Designing a nanobody against a DUF503 protein

The most distinctive residue of this site was an aspartate in the middle of a highly charged helical surface, with arginines to one side and more aspartates to the other. Alongside ran an exposed beta strand. The target was a DUF503 domain-containing protein from an Armatimonadota bacterium, and the binder was a 124-residue nanobody.

Target sequence: MRPLPGRLLSRPVATVGVLELTFRLEGCRSLKAKRQVLRSLIDRLRHRYEVSVAELEHQDAWDLTTIGVAVISANATLVRRMLDDLVDYADGSTDAELIEVHTELFGAGD

Starting nanobody: QVQLQESGGGLVQAGESLRLSCAASGGTSSIKVMGWFRQAPGKEREFVASITLDRPPIYAMDFVKGRFTISRDNSKNTLYLQMNSLKPEDTAVYYCAAKNGDKVLNFSDNWDYWGQGTQVTVSS

Residues were numbered sequentially along each chain, not by an antibody scheme. However plausible they seemed, all structures and binding effects were computed rather than measured.

That aspartate was D84. At the start, CDR3 residues K103, L105 and F107 rested against target D88, D84 and R80, respectively. In CDR2, R55 formed a salt bridge with target D91, while binder Y59, M61 and F63 made backbone hydrogen bonds to the target strand from I99 to T103. Each variant was built on the best design so far, called the template.

The binder with P57L, L105S and D109E was predicted to bind more avidly than the starting template. The proline had only grazed target I99, whereas leucine lay against D91, L98, I99 and E100. Binder S105 hydrogen-bonded to target D84, plausibly a better partner for a carboxylate than leucine. Position 109 made no steady contact either way. The pose shifted, and binder R55 reached target E97 and L98. All three changes were kept, with their separate contributions unknown.

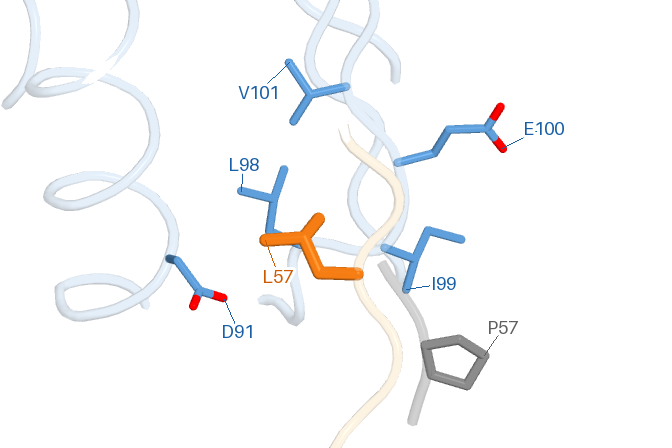
P57L near target D91 and L98 to V101, with the old side chain gray, the new one orange and target residues blue. These views use one predicted model apiece and draw its polar contacts as dashes; only those that persist from model to model count as bonds in the text.

Following I58F, Y59W and S105T, the target was expected to be bound about as well as by the template. Binder F58 preserved the backbone pairing with target I99 and V101, and W59 hydrogen-bonded to target T103. However, binder positions 59, 105 and 106 gave up side-chain hydrogen bonds to target D84. Gains and losses may have cancelled, and the template stayed.

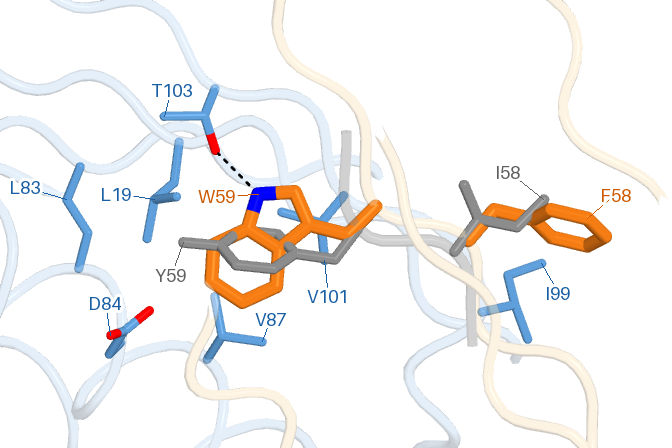
Y59W and I58F with target D84, V87, I99, V101 and T103.

The takeaway for N106F was that predicted binding improved. The asparagine had hydrogen-bonded to target R80 and D84. Phenylalanine kept the backbone bond to D84 and settled against target R80, L83 and T103. Covering this partly nonpolar patch between helix and strand apparently outweighed the lost polar contacts, including those of binder R55 with target E97 and L98. This variant became the template.

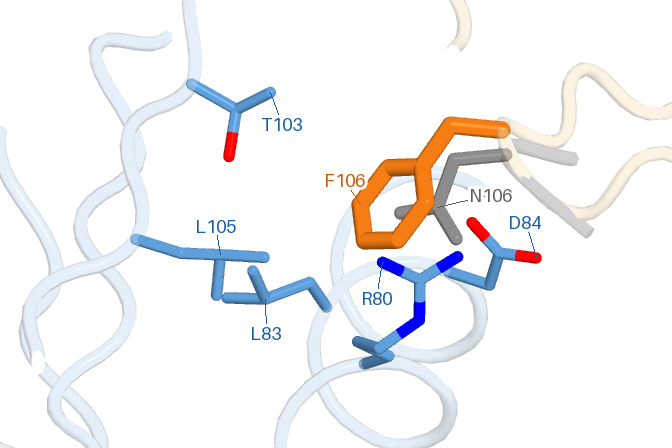
N106F among target R80, L83, D84, T103 and L105.

With S105E, the binder was predicted to bind far less avidly than the template. A hydroxyl bonded to target D84 gave way to a negative charge beside it. Repulsion probably disturbed the loop, since binder F106 also lost its hold on target L83 and D84. The serine stayed.

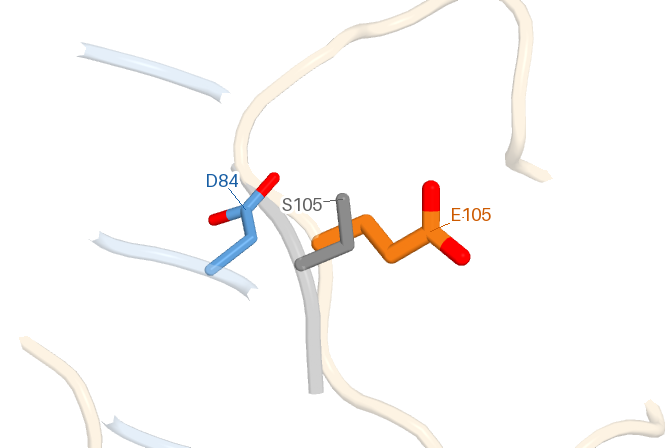
S105E beside target D84.

After L57G, F106L and F107L, the target was expected to be bound far worse than by the template. Glycine gave up the leucine's contacts along target L98 to E100, merely brushing I99. Binder L106 kept the same partners with a smaller side chain, and L107 lost target D84. Reduced packing was a likely cause, and the set was dropped.

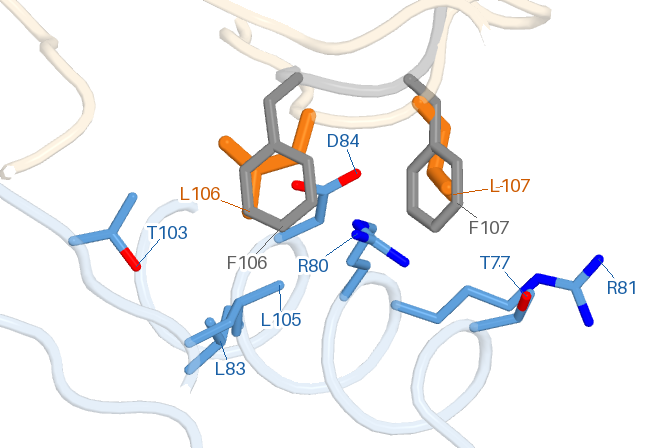
F106L and F107L with target R80, R81, L83, D84 and T103.

For R55L with I58L, the takeaway was a sharp deterioration in predicted binding. In the template, R55 had paired with target D91, and the I58 backbone with the target strand. The variant could not be placed reliably, so blaming the missing salt bridge was only a conjecture.

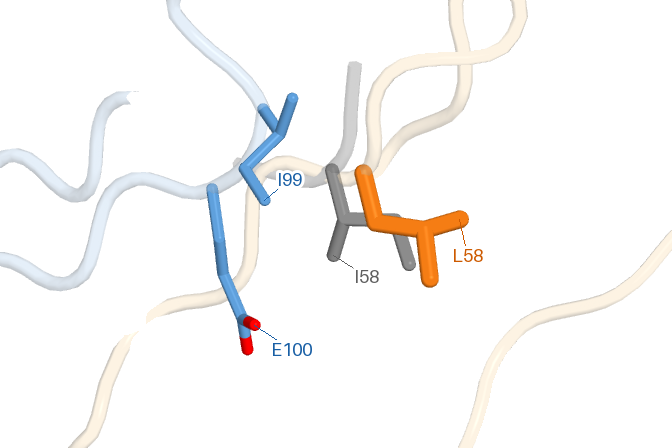
I58L near target I99 and E100, with the variant laid onto the template's pose.

The binder carrying R55T and L57F was modelled to bind far less avidly than the template. It lacked the charge that had faced target D91 and had a bulkier ring in place of the leucine along the strand. Again no dependable pose emerged to explain the result.

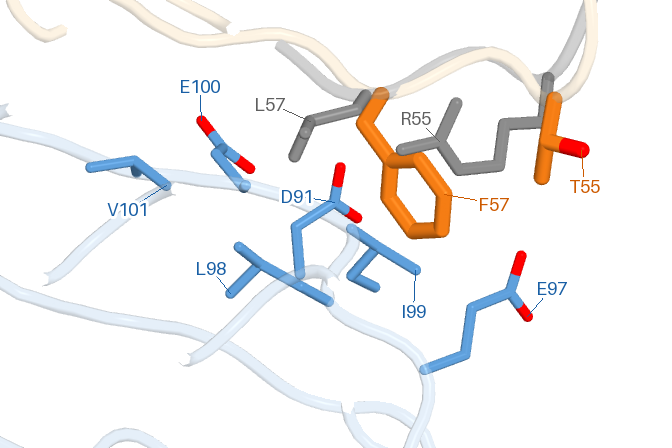
L57F and R55T near target D91 and E97 to V101, with the variant laid onto the template's pose.

Following L57I and F107L, the target was expected to be bound better than by the template. Binder I57 kept target L98 and I99 but released E100, while L107 kept target R80 and R81 and exchanged D84 for T77. Binder R55 regained its hydrogen bond to the target L98 backbone, and binder D62 no longer sat near the like charge of target E20. These indirect effects may have helped, and both changes were carried forward.

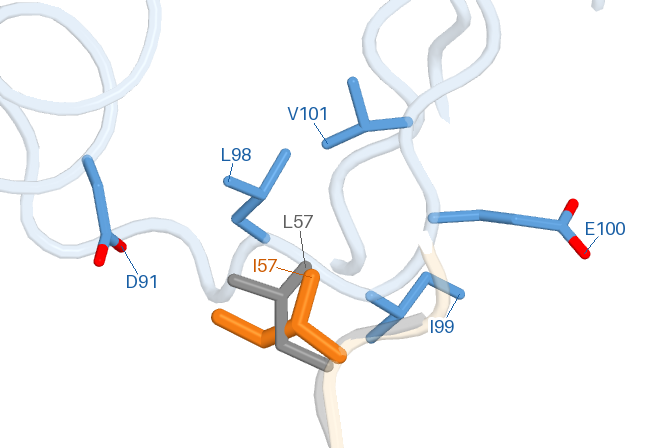
L57I alongside target D91 and L98 to V101.

The takeaway for I58H, Y59M and L107E was that computed binding deteriorated greatly. Backbone pairing survived at binder position 58, but M59 lost the tyrosine's contact with target V87. Binder E107 gained a salt bridge to target R80 while leaving T77 and R81, and binder K103 lost its bridge to target D88. An attractive new charge pair was evidently not enough.

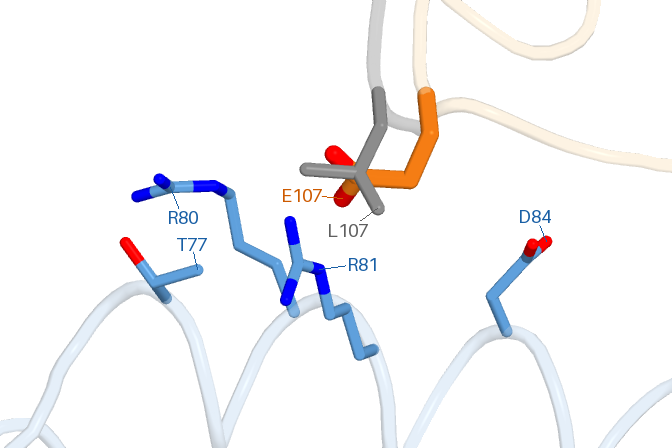
L107E with target T77, R80, R81 and D84.

The binder with I57M, F106W and E109V was predicted to bind much less avidly than the template. Methionine kept the isoleucine's partners, and valine lost only a glancing touch on target R81. Tryptophan reached more of the target than phenylalanine had, including target L105. Binder D62 returned near target E20, but the contacts did not clearly explain so large a loss.

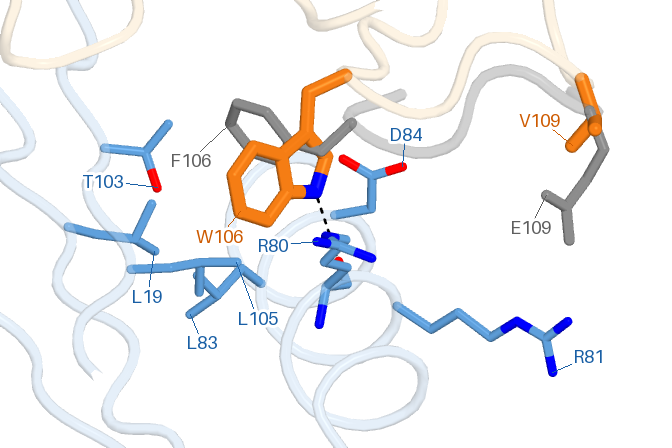
F106W and E109V with target R80, R81, L83, D84, T103 and L105.

After I58F, F106W and L107F, the target was expected to be bound far worse than by the template. Binder positions 58 and 107 retained their partners. W106 reached target L105 but lost the contact with R80 and the backbone bond to D84. Its presence in two poor variants suggested that tryptophan fitted badly here, though it was never tested alone.

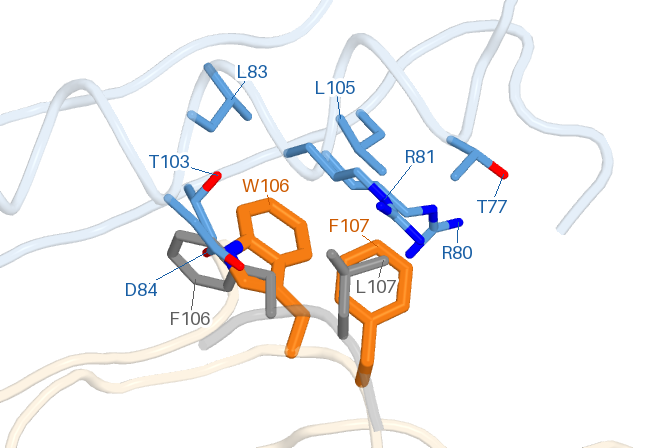
F106W and L107F among target T77, R80, R81, L83, D84, T103 and L105.

For Y59W with K103R, the takeaway was improved predicted binding. Tryptophan kept the tyrosine's contacts with target V87 and V101 and added a hydrogen bond to T103. Arginine stayed against target D88, but its salt bridge went to D84. Either change could have supplied the gain, and both entered the template.

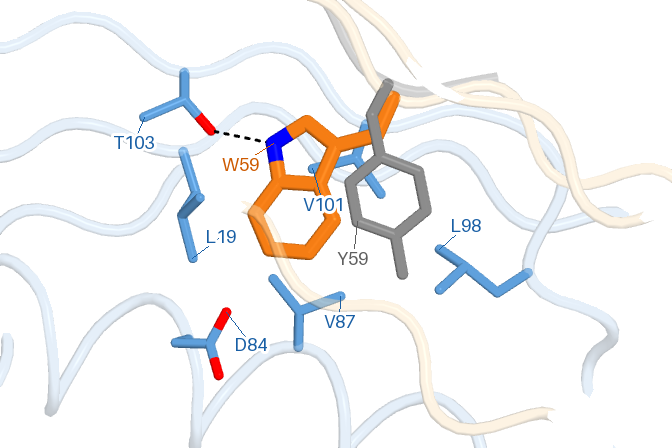
Y59W with target L19, D84, V87, L98, V101 and T103.

The binder with I58S, V104P and L107I was predicted to bind about as avidly as the template. Serine maintained the strand pairing, which needed only its backbone. Binder position 104 still just skimmed target D84 and V87, and I107 met target R80, R81 and D84 as leucine had. The template was left unchanged.

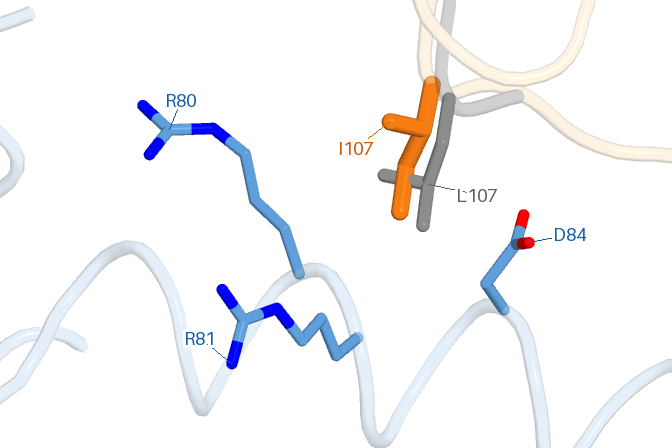
L107I beside target R80, R81 and D84.

Following V104R, S105R and F106S, the target was expected to be bound worse than by the template. Binder R104 and R105 formed salt bridges to target D91 and D85, but the hydrogen bond from S105 and the bridge from R103 to target D84 disappeared. Binder S106 kept only its backbone bond. The added charges seemingly could not repay these losses and the missing ring.

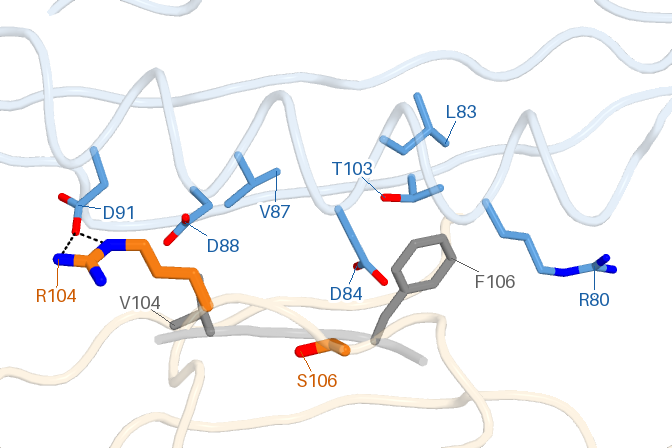
F106S and V104R with target R80, L83, D84, V87, D88, D91 and T103.

The takeaway for R55L alone was that predicted binding deteriorated severely. Arginine had bridged target D91 and E97 and hydrogen-bonded to the L98 backbone, none of which a leucine side chain could do. The nanobody adopted a different pose, with L55 beside target R80 and L105. This suggested that R55 anchored the orientation, consistent with both earlier variants that removed it.

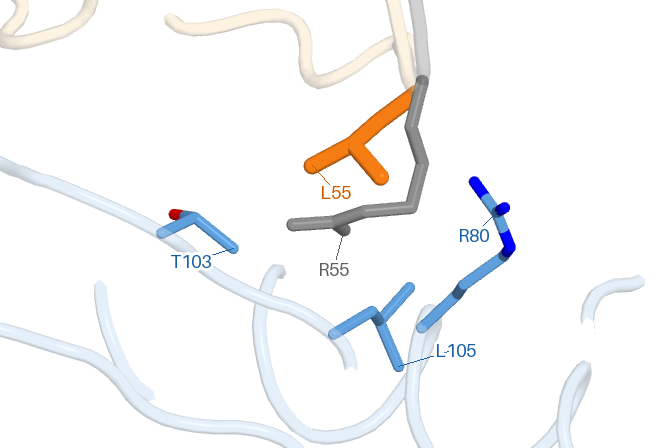
R55L near target R80, T103 and L105, with the old binder laid onto the new pose.

With S105D, F106Y and L107P, the binder was modelled to bind far less avidly than the template. The replaced residues had gripped the target helix from R80 to D84, and no reliable placement was found without them. Aspartate may have repelled target D84 as glutamate seemed to, though the added hydroxyl or rigid proline could also have interfered.

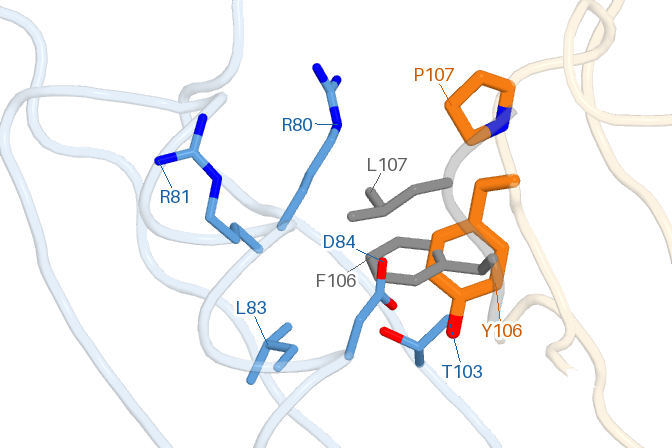
F106Y and L107P with target R80, R81, L83, D84 and T103.

After W59Y, F106R and L107F, the target was expected to be bound much worse than by the template. Tyrosine still touched target V87 and V101, and phenylalanine still touched target R80 and R81. Binder R106, however, put a positive charge beside target R80, while binder R103 and S105 lost their bonds to target D84. Repulsion was a reasonable but unisolated explanation.

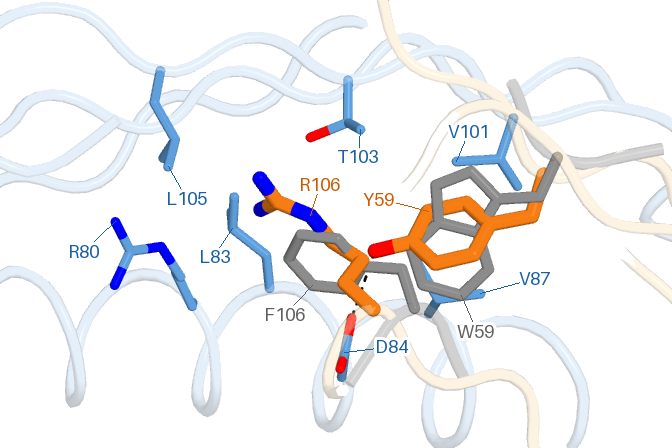
F106R and W59Y among target R80, L83, D84, V87, V101 and T103.

The best design overall was therefore the template established by Y59W and K103R. It differed from the start by P57I, Y59W, K103R, L105S, N106F, F107L and D109E, and was predicted to bind far better.

Final nanobody: QVQLQESGGGLVQAGESLRLSCAASGGTSSIKVMGWFRQAPGKEREFVASITLDRPIIWAMDFVKGRFTISRDNSKNTLYLQMNSLKPEDTAVYYCAAKNGDRVSFLSENWDYWGQGTQVTVSS

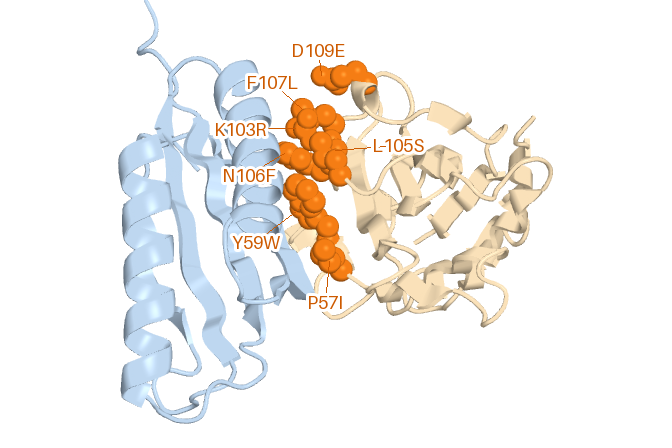
The whole final complex, with the target pale blue, the binder pale orange and side chains that differ from the start as orange spheres.

The predictions favored a binder that held both strand and helix. Along the strand, they favored backbone pairing through binder positions 58, 60 and 62, with some freedom of side chain at 58. They also favored arginine at 55 facing target D91 and E97, a branched aliphatic residue at 57 against target L98, and an aromatic ring at 59 over target V87 and V101.

On the helix, they favored a positive residue at binder 103 and a small hydrogen-bond donor at 105, both near target D84, followed by phenylalanine at 106 and leucine or isoleucine at 107. The clearest things to avoid were removing R55 and placing an acid at binder 105. Less certainly, because other changes came with them, the predictions also disfavored smaller, larger or charged replacements for F106.